Mutating a minibinder against an Alistipes peptidase domain

A tryptophan on a strand near the end of the target chain marked the site, together with neighboring phenylalanines. The target was a peptidase S24/S26A/S26B/S26C domain-containing protein from Alistipes, possibly just one domain of it. Every structure and binding effect here, however plausible, was predicted rather than measured.

Target: MSKEEVKITLLRAQTDTHVDLPLVGSGVSAGFPSPADDFIEGSIDLNKLLIRDPAATFFARVAGDSMRDDGIYDGNLLVVEKKMKPCEGDIVVCYLNGEFTLKRLEHHDDKIFLMPANPKYQPIEVSPDDELIVWGTVIASINLF

Starting binder: SNYGDKFEFFFYNLPNQLEFAMSIFLSEKRRLRKKRGKLSKEEIREELRKLRKKYRKIMEKKGYGENEETKEMFKEMKKEIKDV

Predicted complex (target, then binder):
Amino acid sequence: MSKEEVKITLLRAQTDTHVDLPLVGSGVSAGFPSPADDFIEGSIDLNKLLIRDPAATFFARVAGDSMRDDGIYDGNLLVVEKKMKPCEGDIVVCYLNGEFTLKRLEHHDDKIFLMPANPKYQPIEVSPDDELIVWGTVIASINLF
Amino acid sequence: SNYGDKFEFFFYNLPNQLEFAMSIFLSEKRRLRKKRGKLSKEEIREELRKLRKKYRKIMEKKGYGENEETKEMFKEMKKEIKDV
Repeated sequence: MSKEEVKITLLRAQTDTHVDLPLVGSGVSAGFPSPADDFIEGSIDLNKLLIRDPAATFFARVAGDSMRDDGIYDGNLLVVEKKMKPCEGDIVVCYLNGEFTLKRLEHHDDKIFLMPANPKYQPIEVSPDDELIVWGTVIASINLF
Repeated sequence: SNYGDKFEFFFYNLPNQLEFAMSIFLSEKRRLRKKRGKLSKEEIREELRKLRKKYRKIMEKKGYGENEETKEMFKEMKKEIKDV
């Protein structure tokens, strides 16, 4: 097994910035130049879209591919909500026996399983003797090209 | 890592960073204490002192070393080390 190490980097999030993106309406006529501001219908604030509760939200950049088949790729930035109680099927960031991991939480026969979405990795059965902390549920994954 | 993932974490505010740090510290204390017969109390205390020192360096680097909530957390970690 390759040497893999959980890195914890504490970075200050910028929380006083928002970005409004103009949305251009479909009323632009072919062949006529129009100033883009004539058709701005609204804006989107990505902070408001991605962050429902700033006090309960943090970000995690993931290195690894254990959830690849659920659309979370190496280098993605995850939006994680810590106050959300994990439900069946949630993708959770958790701390298990000294290591962080990203897995889908499932219950089978009164047992807890941490399920990968990649055939390279095996399901993890969580025993009563394990030290498990669920930090939060992944709300969004951002893949930058 | 045995699980194939690594993470960098980004927090909005200091209270969440402190909660995160303290939770990891307590989890490591519990994990190390479960190794009874393999680790003495002194060995457990030394590992926890290393972890506390690591978090202190992080908080000082980010400018939080003089913050009262940060100082309270490190006092609590010190108490937890004595209670091994």

The 84-residue binder met the site with its N-terminal loop, a strand paired with the target's sheet, and its first helix. Each variant was made from, and compared with, the best design so far, called the working design. All mutations were in the binder.

The first variant changed lysine 6 to isoleucine and phenylalanine 9 to methionine. Lys6 had shared a backbone hydrogen bond with target Ala63, while Phe9 lay against target Phe58, Ala60, Val93 and Phe100. Predicted affinity was about level, and neither mutation was kept. Ile6 took over much of the old Phe9 pocket, Met9 paired with the backbone of target Lys7 and Thr9, and binder Asn2 left target Glu99. The strand seemed to have slid, refilling the pocket with another nonpolar group.

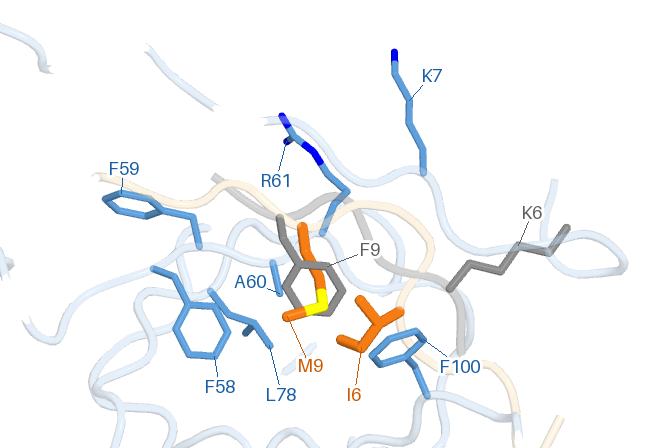
Phenylalanine 9 to methionine and lysine 6 to isoleucine, with old side chains gray, new ones orange, and target residues including Phe58, Ala60 and Phe100 blue. Here and below, any dashes link polar atoms that lie close in one sampled model; the text counts only contacts that most of the models share.

Phenylalanine 20 to valine came with tyrosine 64 to phenylalanine. Phe20 had rested against target Phe100 and Trp135; Tyr64 had no lasting contact. The result was a predicted loss, with no reliable placement of the binder. Valine, short and poorly suited to helices, may have underfilled the aromatic patch.

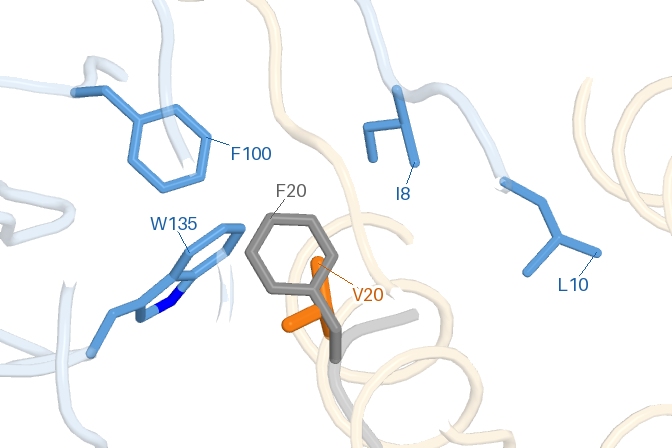
Phenylalanine 20 to valine near target Phe100 and Trp135.

Another variant combined tyrosine 3 to phenylalanine with phenylalanine 9 to tyrosine. Tyr3 had touched target Leu96, Glu99, Thr101 and Ile124, and Phe9 occupied the pocket by target Val93. It was inferior by the score, and its position was uncertain. A hydroxyl is costly to bury without a partner, which may have counted against Tyr9, though the one removed at position 3 could also have mattered.

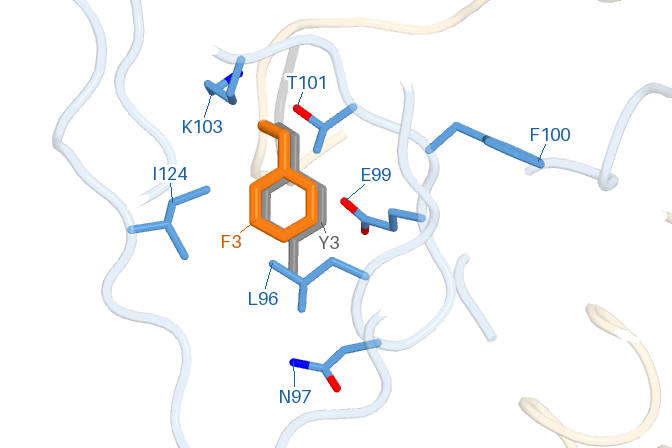
Tyrosine 3 to phenylalanine beside target Leu96, Glu99, Thr101 and Ile124.

Phenylalanine 11 to tyrosine and arginine 30 to glutamate altered a contact with target Phe58 and a salt bridge to target Glu131, respectively. Predicted affinity was lower, and no dependable complex emerged. Replacing an attractive charge pair with a repulsive one was a plausible cause, though Tyr11 was never tested alone.

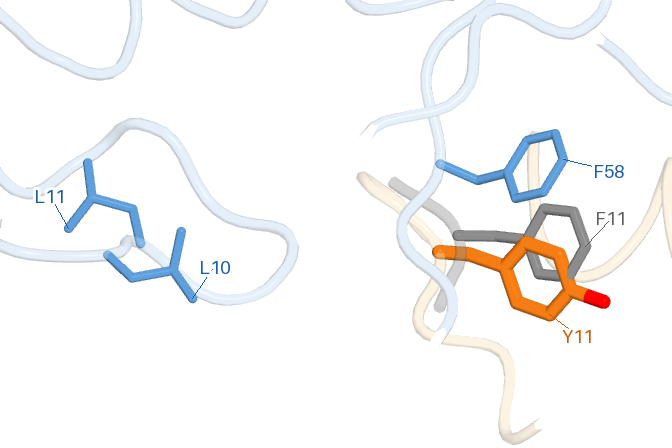
Phenylalanine 11 to tyrosine near target Leu10, Leu11 and Phe58.

Tyrosine 3 to isoleucine was paired with phenylalanine 7 to arginine. Tyr3 had covered the patch around target Leu96, and Phe7 had nestled among target Val62, Phe100, Thr101 and Leu102. A large predicted loss followed, and the binding geometry was unresolved. Removing both rings while introducing a charge at a largely nonpolar spot probably undermined this end of the interface.

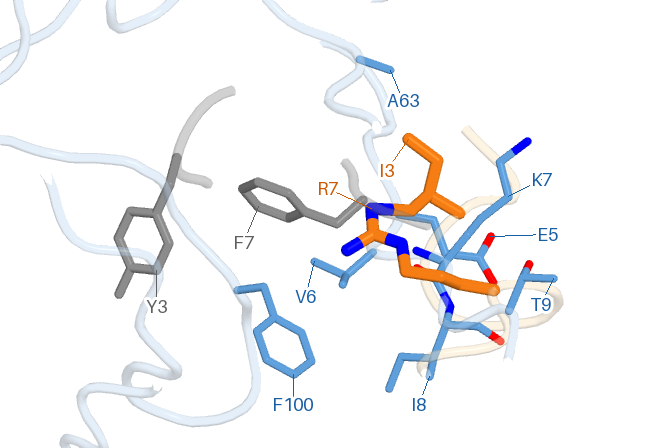
Phenylalanine 7 to arginine and tyrosine 3 to isoleucine, overlaid on the earlier design's pose, with target Ile8, Ala63 and Phe100.

Next came tyrosine 12 to histidine and phenylalanine 20 to glutamate. Tyr12 had leaned on target Ile51 and Pro54, and Phe20 on target Phe100 and Trp135. This variant was inferior by the score and could not be placed with confidence. Both contacts had been nonpolar, so more polar replacements, particularly a carboxylate, likely suited them poorly.

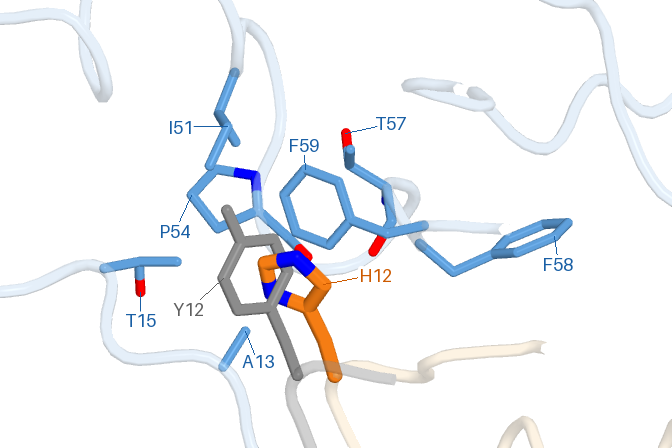
Tyrosine 12 to histidine near target Ile51, Pro54 and Phe59.

Phenylalanine 20 to valine returned with isoleucine 24 to methionine. Both original residues had contacted target Phe100 and Trp135, with Ile24 also reaching target Tyr95. Predicted affinity was lower, again without a trustworthy pose. The replacements stayed hydrophobic, suggesting that shape mattered too; the recurrence cast suspicion on Val20 without isolating it.

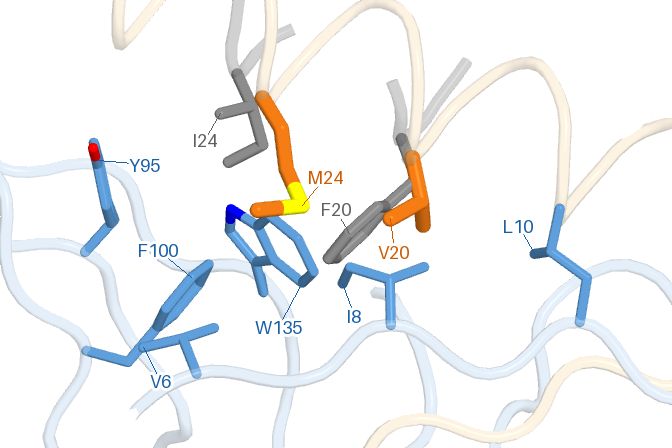
Isoleucine 24 to methionine and phenylalanine 20 to valine against target Tyr95, Phe100 and Trp135.

Aspartate 5 to asparagine accompanied glutamate 19 to lysine. Asp5 had hydrogen-bonded to target Ser66, Thr101 and the Leu102 backbone and formed a salt bridge with target Lys103; Glu19 had paired with target Lys82. The outcome was a predicted loss, with the interface left undefined. Both target lysines were deprived of an acidic partner, a likely explanation.

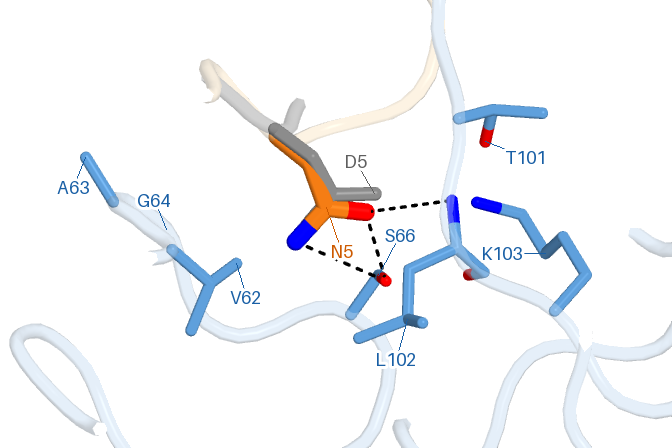
Aspartate 5 to asparagine among target Ser66, Thr101, Leu102 and Lys103.

Phenylalanine 9 to tyrosine was then combined with phenylalanine 20 to proline, changing both residues that flanked target Phe100 from the strand and the start of the helix. The variant was far inferior by the score and had no credible docked arrangement. Proline lacks the backbone hydrogen a helix needs and may have distorted it, compounding any cost of burying the hydroxyl.

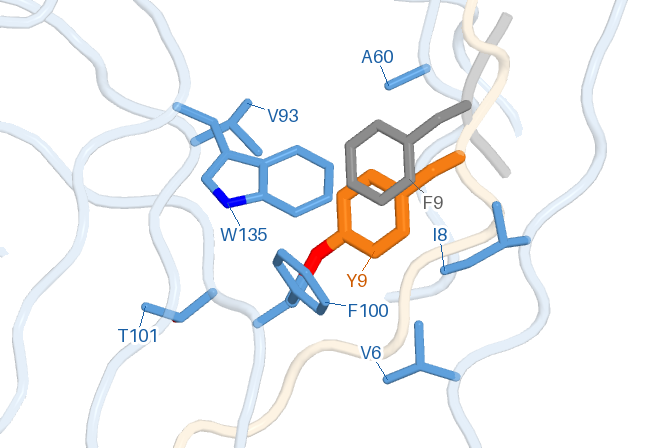
Phenylalanine 9 to tyrosine near target Ala60, Val93, Phe100 and Trp135.

In phenylalanine 10 to leucine with lysine 62 to glutamine, only Phe10 had held steady contacts, touching target Phe59 and Leu77 and pairing with the Phe59 backbone. Predicted affinity was essentially unchanged, so the working design stayed. Leu10 kept the pairing and met target Thr9, Leu11 and Phe59, while Gln62 grazed target Leu10. A nonpolar side chain apparently sufficed at position 10 without a ring.

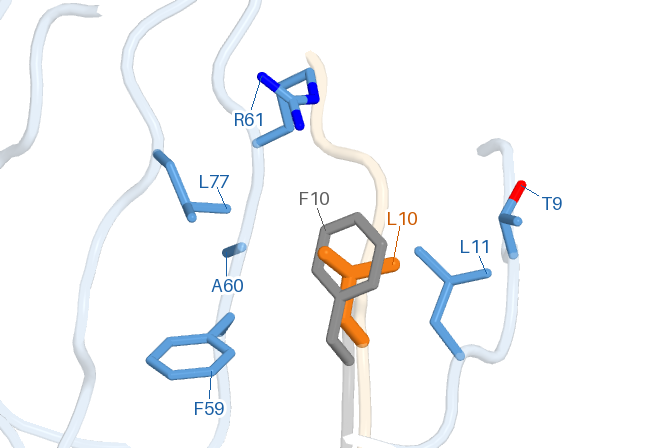
Phenylalanine 10 to leucine beside target Thr9, Leu11, Phe59 and Leu77.

Aspartate 5 to tyrosine and lysine 6 to tyrosine replaced the acid anchored at target Lys103 and the residue paired with target Ala63. They brought a predicted loss and no convincing pose. Tyrosine is bulky and uncharged, so it probably could not reproduce the compact polar network of Asp5.

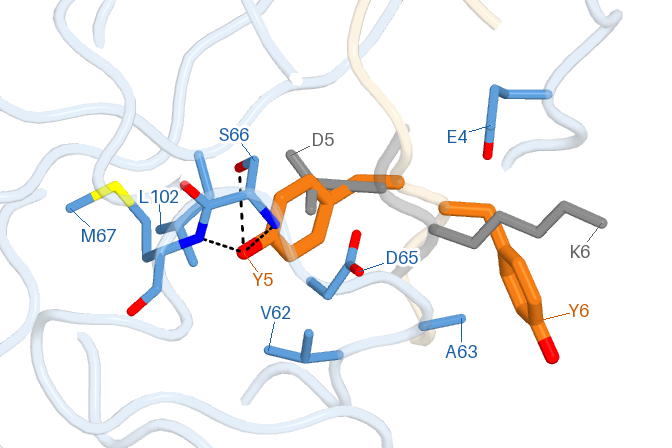
Aspartate 5 to tyrosine and lysine 6 to tyrosine near target Ala63, Ser66 and Leu102.

Asparagine 16 to leucine was made alone, at a helix position that had hydrogen-bonded to the backbone of target Ala55. Predicted affinity was higher, and this became the working design. Leu16 settled against target Ala56, Thr57, Phe58 and Lys82, and binder Tyr12 gained a hydrogen bond to the target's Pro54 backbone. Covering nonpolar surface seemed worth more than the asparagine's bond, which water could also supply.

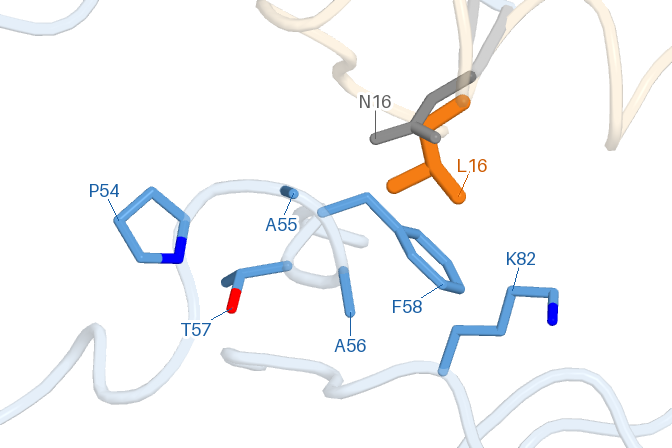
Asparagine 16 to leucine near target Ala55, Ala56, Thr57, Phe58 and Lys82.

Lysine 6 to glutamate was joined by phenylalanine 20 to leucine. Lys6 had paired with the backbone of target Ala63, and Phe20 had touched target Phe100 and Trp135. The pair gave a predicted gain and was carried forward. Glu6 kept the same backbone bond. Leu20 left target Phe100, retained Trp135 and added Phe58 and Lys82, while binder Phe9 reached Trp135 and binder Phe11 paired with the backbone of target Leu11. Leucine, longer than valine and comfortable in a helix, may have allowed a closer fit, although Glu6 could share the credit.

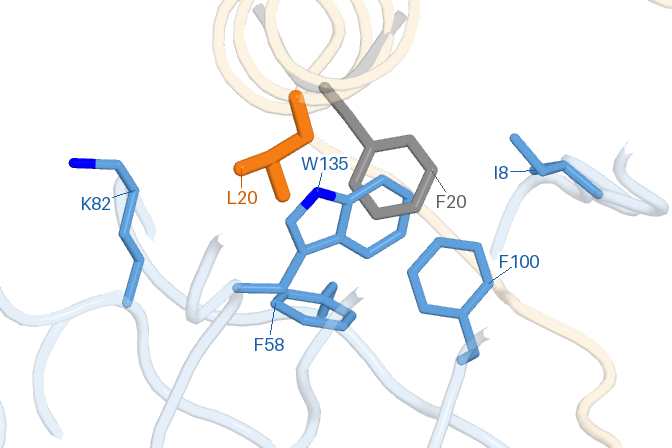
Phenylalanine 20 to leucine among target Phe58, Lys82, Phe100 and Trp135.

Asparagine 2 to leucine and arginine 30 to glutamine changed residues that had formed a side-chain hydrogen bond with target Glu99 and a salt bridge with target Glu131. The variant was inferior by the score. Both replacements still touched their glutamates, but those side-chain bonds disappeared, as did the contact of binder Phe11 with target Leu10. Mere proximity probably could not replace polar pairing.

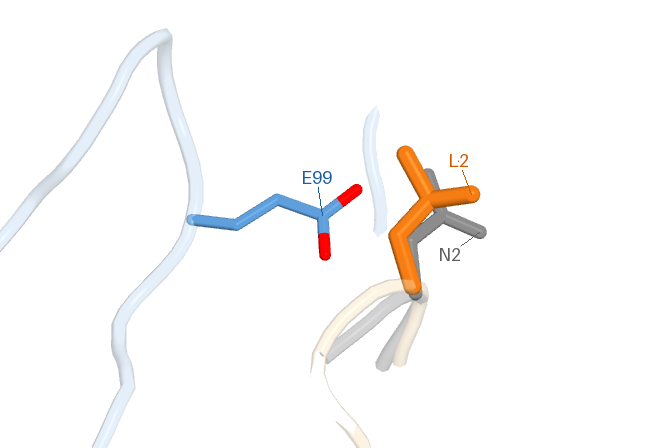
Asparagine 2 to leucine next to target Glu99.

Alanine 21 to methionine came with lysine 62 to leucine. Ala21 had no stable contact, whereas Lys62, on the second helix, by now lay against target Leu10 and Leu11. This variant was superior by the score and replaced the working design. Met21 reached target Leu10; Leu62 touched both leucines and bonded through its backbone to target Arg12. Binder Glu8 also gained a salt bridge to target Arg61. Together, the mutations probably gave the target's N-terminal strand a more hydrophobic bed.

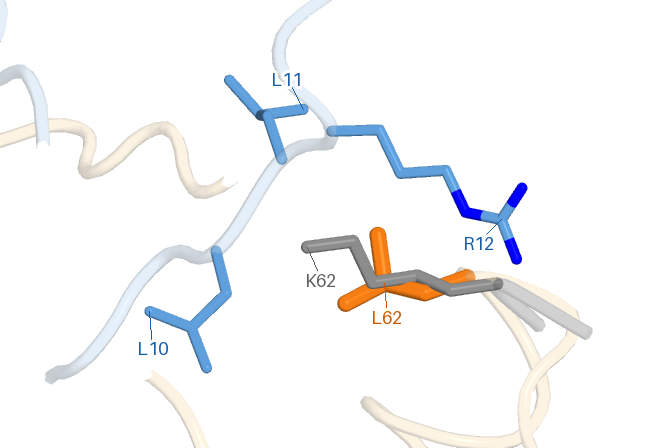
Lysine 62 to leucine beside target Leu10, Leu11 and Arg12.

Asparagine 2 to lysine was tried with phenylalanine 10 to glutamate. Asn2 had bonded to target Glu99, and Phe10 now contacted target Leu11, Ala13, Phe59 and Leu77. Predicted affinity was lower. Lys2 lost the side-chain hydrogen bond and formed no salt bridge. Glu10 kept its backbone pairing, but its side chain held only target Leu11, and the link from binder Glu8 to target Arg61 vanished. A charge likely suited this nonpolar surface less than phenylalanine or leucine had.

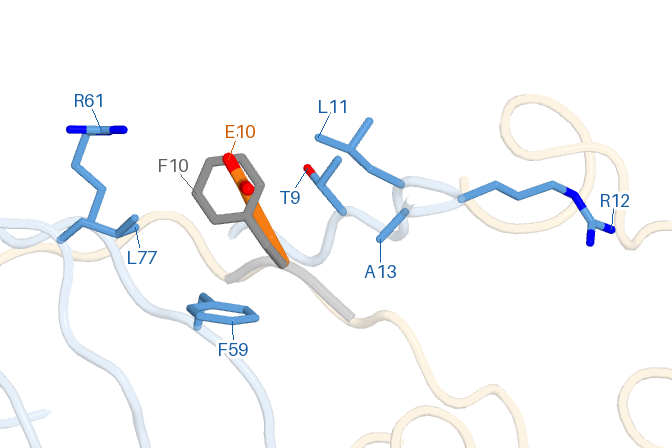
Phenylalanine 10 to glutamate near target Leu11, Phe59, Arg61 and Leu77.

The best design overall carried lysine 6 to glutamate, asparagine 16 to leucine, phenylalanine 20 to leucine, alanine 21 to methionine and lysine 62 to leucine. Its predicted affinity was far higher than at the start, and its interface was confidently modelled.

Final binder: SNYGDEFEFFFYNLPLQLELMMSIFLSEKRRLRKKRGKLSKEEIREELRKLRKKYRKIMEKLGYGENEETKEMFKEMKKEIKDV

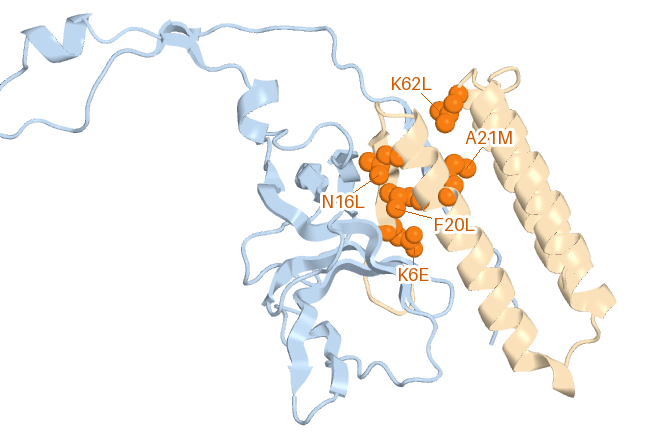
The final complex, with the target pale blue, the binder pale orange and side chains differing from the start as orange spheres.

For this target, the predictions favored a binder strand paired on one edge with target Phe59, Arg61 and Ala63 and on the other with target Thr9, Leu11 and Ala13. The strand carried phenylalanines at 7, 9, 10 and 11, with leucine tolerated at 10, and was flanked by Tyr3 and Tyr12. On the helices, the preferred side chains were aliphatic or similarly nonpolar: Leu16 and Leu20 by target Phe58, Ile24 by target Trp135, and Met21 and Leu62 around target Leu10. Polar partners completed the interface, with binder Asn2 facing target Glu99, Asp5 facing Lys103, Glu19 facing Lys82 and Arg30 facing Glu131.

The predictions disfavored variants with charges at binder positions 7, 10 or 20, tyrosine at 9, valine or proline at 20, or broken salt bridges. Only Leu16 was tested alone, so the other preferences remained inferences from paired mutations and modelled contacts.